The target was a nucleic acid-binding protein from Natrarchaeobius, or possibly one domain of it. Its site combined a partly hydrophobic helix with strands and loops rich in charged residues.

Target sequence: MIGEVGLEEWLDAVALGDGYYYRCPKGHATLPPRDCCPECGGGLERRPLPSRGELRSYTVSNVSTPEYDDHTPLGIGIATFGPVDVTGRLPAAESGTLETGTTVRLAVEERPSDGSRVPVFRIDR

Starting antibody Fv: VH: EVQLVESGGGLVKPGGSLKLSCAASGFTFSDNDMSWVRQSPEKRLEWVATINPDDGATYYPDSVKGRFTISRDNAKNTLYLQMSSLRSDDTAIYYCTRLGYAGNIMSYWGQGTILTVSS VL: DIVVTQSPKFMSTSAGDRVSITCKARQDVGKNLNWYQQKPGQSPKLLIYRARIRRTGVPDRFTGSGSGTDFTLTISSVQSEDVADYFCQQDLSVPLTFGAGTKLELK

Computed backbone of the complex, before any changes:
Amino acid sequence: MIGEVGLEEWLDAVALGDGYYYRCPKGHATLPPRDCCPECGGGLERRPLPSRGELRSYTVSNVSTPEYDDHTPLGIGIATFGPVDVTGRLPAAESGTLETGTTVRLAVEERPSDGSRVPVFRIDR
Amino acid sequence: EVQLVESGGGLVKPGGSLKLSCAASGFTFSDNDMSWVRQSPEKRLEWVATINPDDGATYYPDSVKGRFTISRDNAKNTLYLQMSSLRSDDTAIYYCTRLGYAGNIMSYWGQGTILTVSS
Amino acid sequence: DIVVTQSPKFMSTSAGDRVSITCKARQDVGKNLNWYQQKPGQSPKLLIYRARIRRTGVPDRFTGSGSGTDFTLTISSVQSEDVADYFCQQDLSVPLTFGAGTKLELK
């Protein structure tokens, strides 16, 4: 599907330092996959995505999931990078507590179950 | 389009000093970790230095630690490598590299500049 | 330091052949293993990252595999433009370290 190719391209860009988000003429911001602005239907152009974001919230689940090869505890976070929010794995939360506002770096990791790529947040580097 | 252009290579005697430059364009320079990687005449690749995008942490292998200093000027989109106490085994092509957001994947490489250390 | 050992050092093959290059890390690096291609007279270019993810634009004939300590780059049908040196590199920890390289030639 075209949308799935767009997500793969975005993840490749993130991993290699070419991360981007979409912006419409009215200033709405969104992430791939998108053909047009979900707010106004306007056209989209790419803008550079900041490499650092700010952690807004996270959860840690002790419930096994096949998607993560029954990995527990499983950390999932939401972080703001410029005008957009990204959802991703948050391994640092799996071994301790984190504060909202913690700076995170965006990376890409593969799911164990099927090898598909997902966003990951990293704290130290 | 990402471009990295190294300059400043040349012939230097053992014990000498030289400063390399890398002019960067086509991306937001201040958002990327940058590295130097050298390639010996035998074609062996060796990582030489990395600098955080915020002019923060720097990292070096033991082979150059204390002799080489990586630095950056984000206002000029330029990466530097100050080299001192040069030895013949520092002879190499020096590449400027741009790293991915996680700071570990060398996604773009310049053309290189040649350093020769010889009596 | 995490030493990575690459083999073979030289490979001479015919167009259309399948070839494999191996990289062995002294320690477990998970999937933190990259492959670079350096064509004659050029600088290295990233080919594969995280052991098996092809960079956008890299042909499907290039496949990376492995995890932990044992990694393989496979070229399923060698083309003339694949004549190059190939390098693996671990990126788990500093110092970042490269294999010694594999030179691929056509007969």

All structures and binding outcomes were predictions drawn from modeled interfaces, and none was measured. Residues were numbered sequentially along each chain, and each candidate was compared with the baseline, the best design up to that point.

With heavy-chain Gly100Ile and Tyr101His and light-chain Ile53Val applied, predicted binding was greatly reduced. Heavy-chain Tyr101 had packed against target Gly17, Pro50, Ser51 and Leu106, and light-chain Ile53 against target Arg117. The candidate could not be placed reliably on the target, and no single substitution could be blamed.

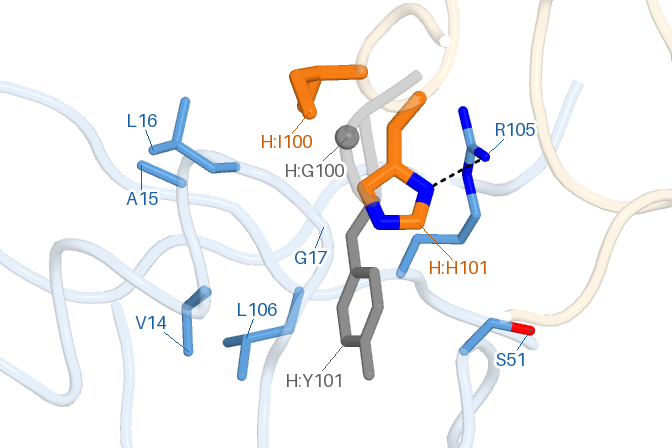
Heavy-chain Tyr101His and Gly100Ile near target Gly17, Ser51 and Leu106, with old side chains gray, new ones orange and target residues blue. The close-ups each come from a single predicted structure, whose polar contacts are dashed; the text follows the consensus of the predictions, so the two can differ.

As a variant of the baseline, heavy-chain Tyr101Ser was predicted to bind about equally well. Serine gave up the ring's packing but hydrogen-bonded to the backbone of target Val14 and Leu106, suggesting that a small polar group could compensate. The baseline was retained.

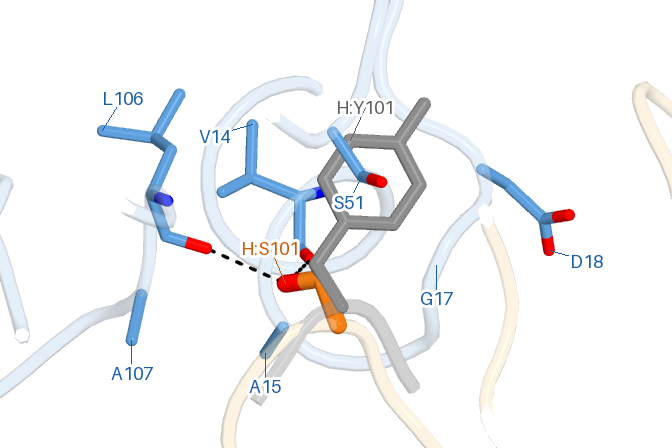
Heavy-chain Tyr101Ser near target Val14 and Leu106.

According to the prediction, the heavy-chain Pro53Gln, Tyr101Asn and Ser107Ala variant bound far better than the baseline. Gln53 added a hydrogen bond to target Ser51. Asn101 bonded to the backbone of target Ser51 and Leu106, while its own backbone paired with target Ala15. Heavy-chain Ala107 lost serine's hydrogen bond but still lay against target Leu16. The amides plausibly suited this exposed backbone, although their contributions were not isolated. All three substitutions were carried forward.

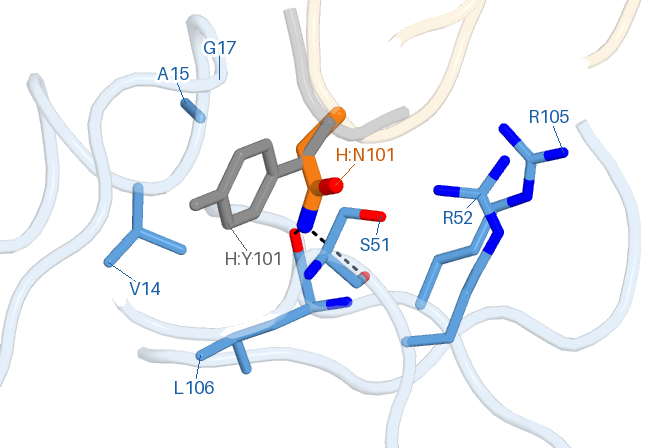
Heavy-chain Tyr101Asn near target Ala15, Ser51 and Leu106.

Heavy-chain Asn101Leu and Ala107Phe with light-chain Arg54His rendered predicted binding much weaker, and no reliable complex emerged. Leucine could not reproduce asparagine's side-chain hydrogen bonds, and phenylalanine may have crowded target Leu16. Light-chain Arg54 had bonded to target Arg117 through its backbone.

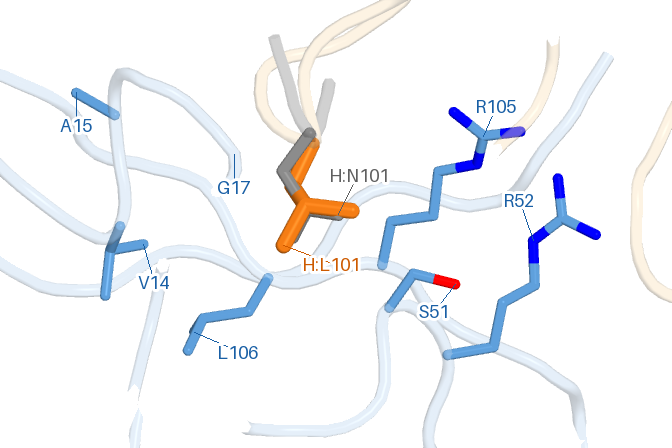
Heavy-chain Asn101Leu near target Ala15, Ser51 and Leu106.

With heavy-chain Asn101Gln, Ala102Trp and Asn104Gln applied, computed binding was reduced. The longer Gln101 lost the bonds to the backbone of target Ser51 and Leu106, and Gln104 no longer held target Arg125. Trp102 packed broadly, including against target Val108 and Arg117, but the added surface apparently did not offset the losses.

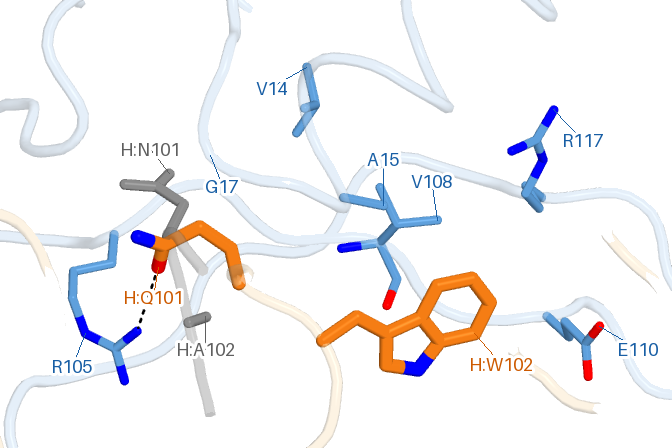
Heavy-chain Asn101Gln and Ala102Trp near target Ala15, Arg105 and Val108.

The candidate carrying heavy-chain Asp33Asn and light-chain Arg50Asn was a weaker predicted binder than the baseline. Neutral Asn33 forfeited salt bridges with target Arg52, Arg105 and Arg125. Light-chain Asn50 removed a like charge near target Arg122, but also a salt bridge with target Glu109. Lost charge pairing was a likely cause.

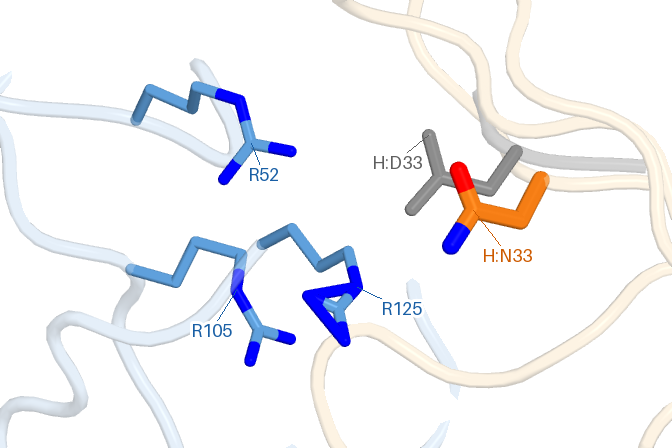
Heavy-chain Asp33Asn near target Arg52, Arg105 and Arg125.

According to the prediction, the heavy-chain Ile105Asn variant bound far worse than the baseline. Isoleucine had only grazed target Leu16, and the variant had no dependable placement, so the contacts did not explain the loss. The hydrophobic side chain may have supported the antibody's own loop.

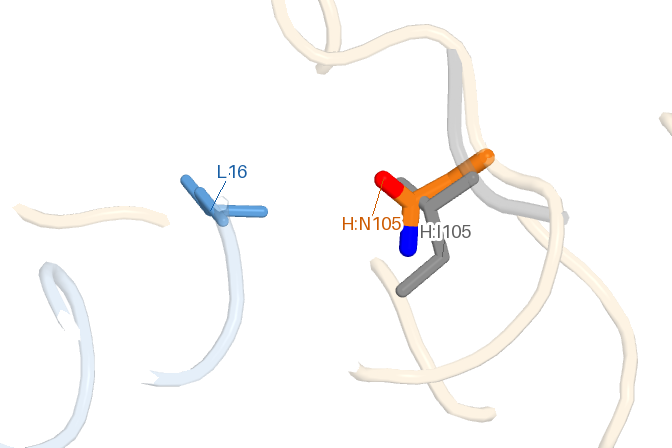
Heavy-chain Ile105Asn near target Leu16.

Light-chain Ile53Phe rendered the antibody a stronger predicted binder. The ring kept isoleucine's contacts with target Glu110 and Arg117 and extended to target Glu109 and Ser116. Its broad face probably suited the aliphatic stems of the charged residues, outweighing losses such as the salt bridge from light-chain Arg50 to target Glu109. This candidate became the baseline.

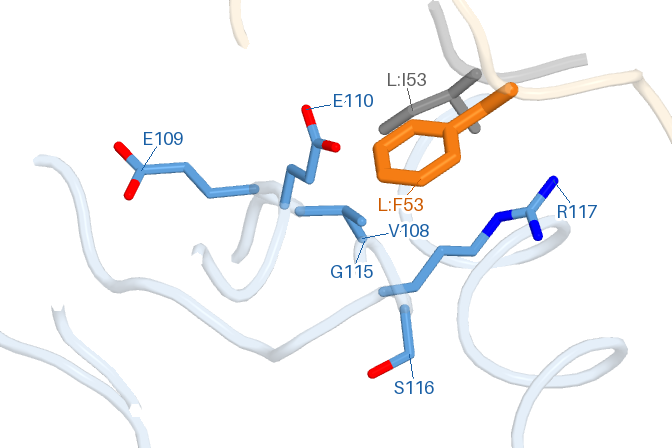
Light-chain Ile53Phe near target Glu109, Glu110, Ser116 and Arg117.

With heavy-chain Leu99Val and light-chain Tyr49Arg and Arg54Lys applied, predicted binding fell sharply, leaving no credible complex. Heavy-chain Leu99 had rested against target Arg125. Light-chain Tyr49, a framework residue, had covered target Ala15 and Leu16 and hydrogen-bonded to target Asp12 and Arg117. An arginine there may have been repelled by target Arg117.

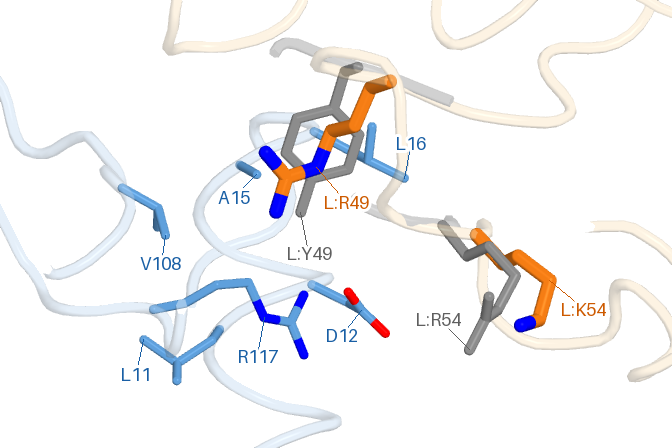
Light-chain Tyr49Arg and Arg54Lys near target Asp12, Leu16 and Arg117.

As a variant of the baseline, light-chain Tyr49Gln was a far weaker predicted binder, with no reliable bound arrangement. Glutamine could offer hydrogen bonds but lacked tyrosine's reach and flat ring, suggesting that polarity alone was insufficient against the target helix.

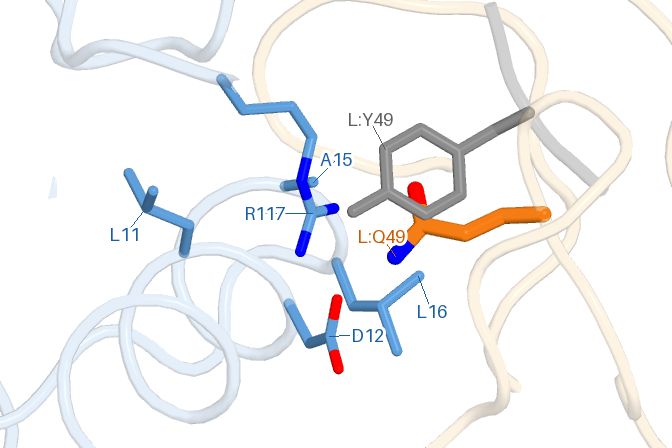
Light-chain Tyr49Gln near target Asp12, Ala15 and Leu16.

The variant with heavy-chain Gln53Tyr and light-chain Arg52Tyr was predicted to bind worse than the baseline. Heavy-chain Tyr53 hydrogen-bonded to target Arg105 instead of Ser51, while heavy-chain Asp33 lost its salt bridge to that arginine. Light-chain Tyr52 gave up a salt bridge with target Glu110. Either substitution could have been responsible.

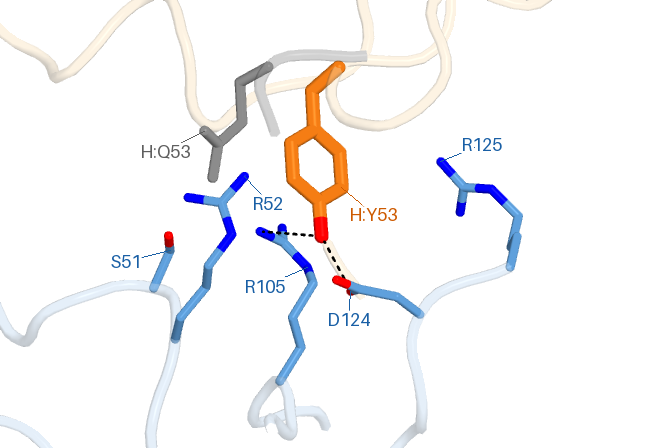
Heavy-chain Gln53Tyr near target Ser51, Arg52 and Arg105.

Heavy-chain Asn104His with light-chain Tyr49Ala and Arg55Asn rendered modeled binding much weaker, and the antibody could not be positioned with confidence. Both original light-chain residues had packed against target Leu16, whereas heavy-chain Asn104 had only brushed target Arg125. Uncovering the helix was therefore a plausible explanation.

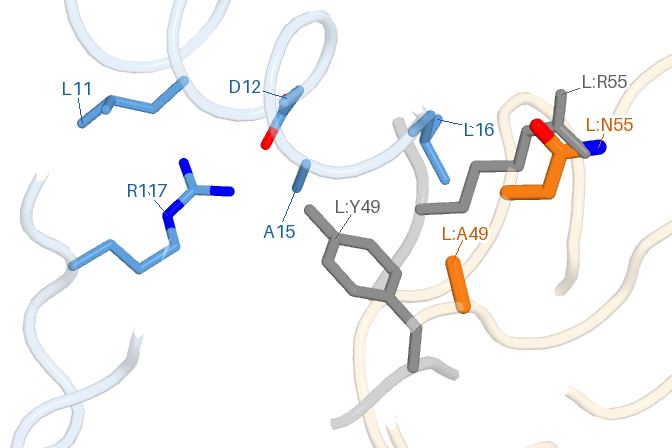
Light-chain Tyr49Ala and Arg55Asn near target Asp12, Ala15 and Leu16.

With heavy-chain Asp31Ile applied, expected binding was reduced. The residue's backbone still bonded to target Ser51, but the side-chain hydrogen bonds and packing with that serine disappeared. The position appeared to favor a hydrogen-bond acceptor over a branched hydrocarbon.

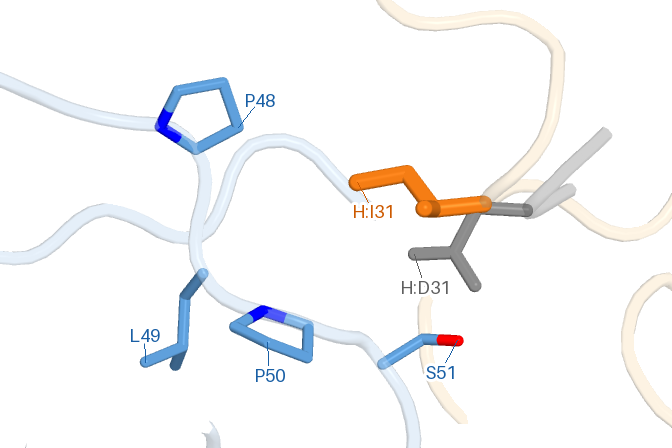
Heavy-chain Asp31Ile near target Pro50 and Ser51.

The candidate combining heavy-chain Asn104Gly and light-chain Arg52Ser was a stronger predicted binder than the baseline. Gly104, like asparagine, hardly touched target Arg125, and Ser52 lost the salt bridge with target Glu110. Elsewhere, heavy-chain Gln53 gained a hydrogen bond to target Arg52, and light-chain Lys31 settled against target Glu110. The substituted residues' own contacts did not explain the gain, which may have been indirect. Both substitutions were kept.

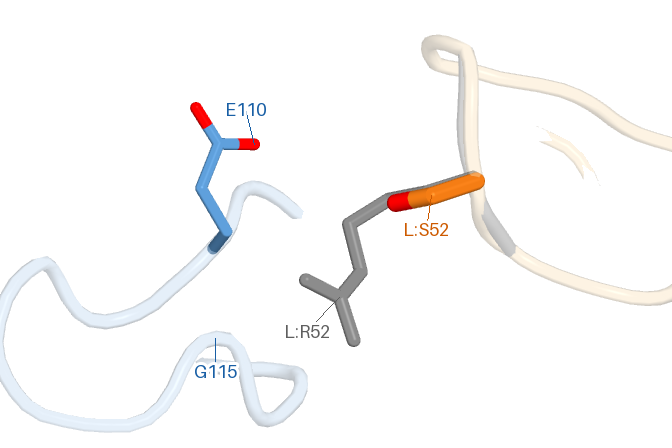
Light-chain Arg52Ser near target Glu110 and Gly115.

The best design overall carried heavy-chain Pro53Gln, Tyr101Asn, Asn104Gly and Ser107Ala with light-chain Arg52Ser and Ile53Phe. It was predicted to bind far better than the starting antibody, through a confidently modeled interface.

Final sequence: VH: EVQLVESGGGLVKPGGSLKLSCAASGFTFSDNDMSWVRQSPEKRLEWVATINQDDGATYYPDSVKGRFTISRDNAKNTLYLQMSSLRSDDTAIYYCTRLGNAGGIMAYWGQGTILTVSS VL: DIVVTQSPKFMSTSAGDRVSITCKARQDVGKNLNWYQQKPGQSPKLLIYRASFRRTGVPDRFTGSGSGTDFTLTISSVQSEDVADYFCQQDLSVPLTFGAGTKLELK

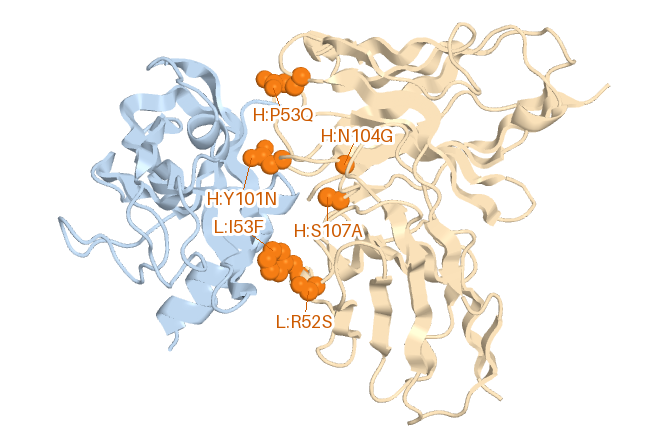
The final complex, with the target pale blue, the antibody pale orange and side chains that differ from the start as orange spheres.

The predictions favored aromatic residues on the light chain: Tyr49 against target Asp12, Ala15 and Leu16, and Phe53 across target Glu109, Glu110 and Arg117. On the heavy chain they favored acidic residues, with Asp31 at target Ser51 and Asp33 among target Arg52, Arg105 and Arg125. Heavy-chain Asn101 and Gln53 supplied amides for the region around target Ser51, and small residues suited heavy-chain positions 104 and 107 and light-chain position 52, although these gains arose only in combinations. Single substitutions argued against removing the ring of light-chain Tyr49, making heavy-chain Ile105 polar or making heavy-chain Asp31 hydrophobic. Combined substitutions argued more tentatively against neutralizing heavy-chain Asp33 or placing bulky side chains at heavy-chain positions 53, 100, 102 and 107.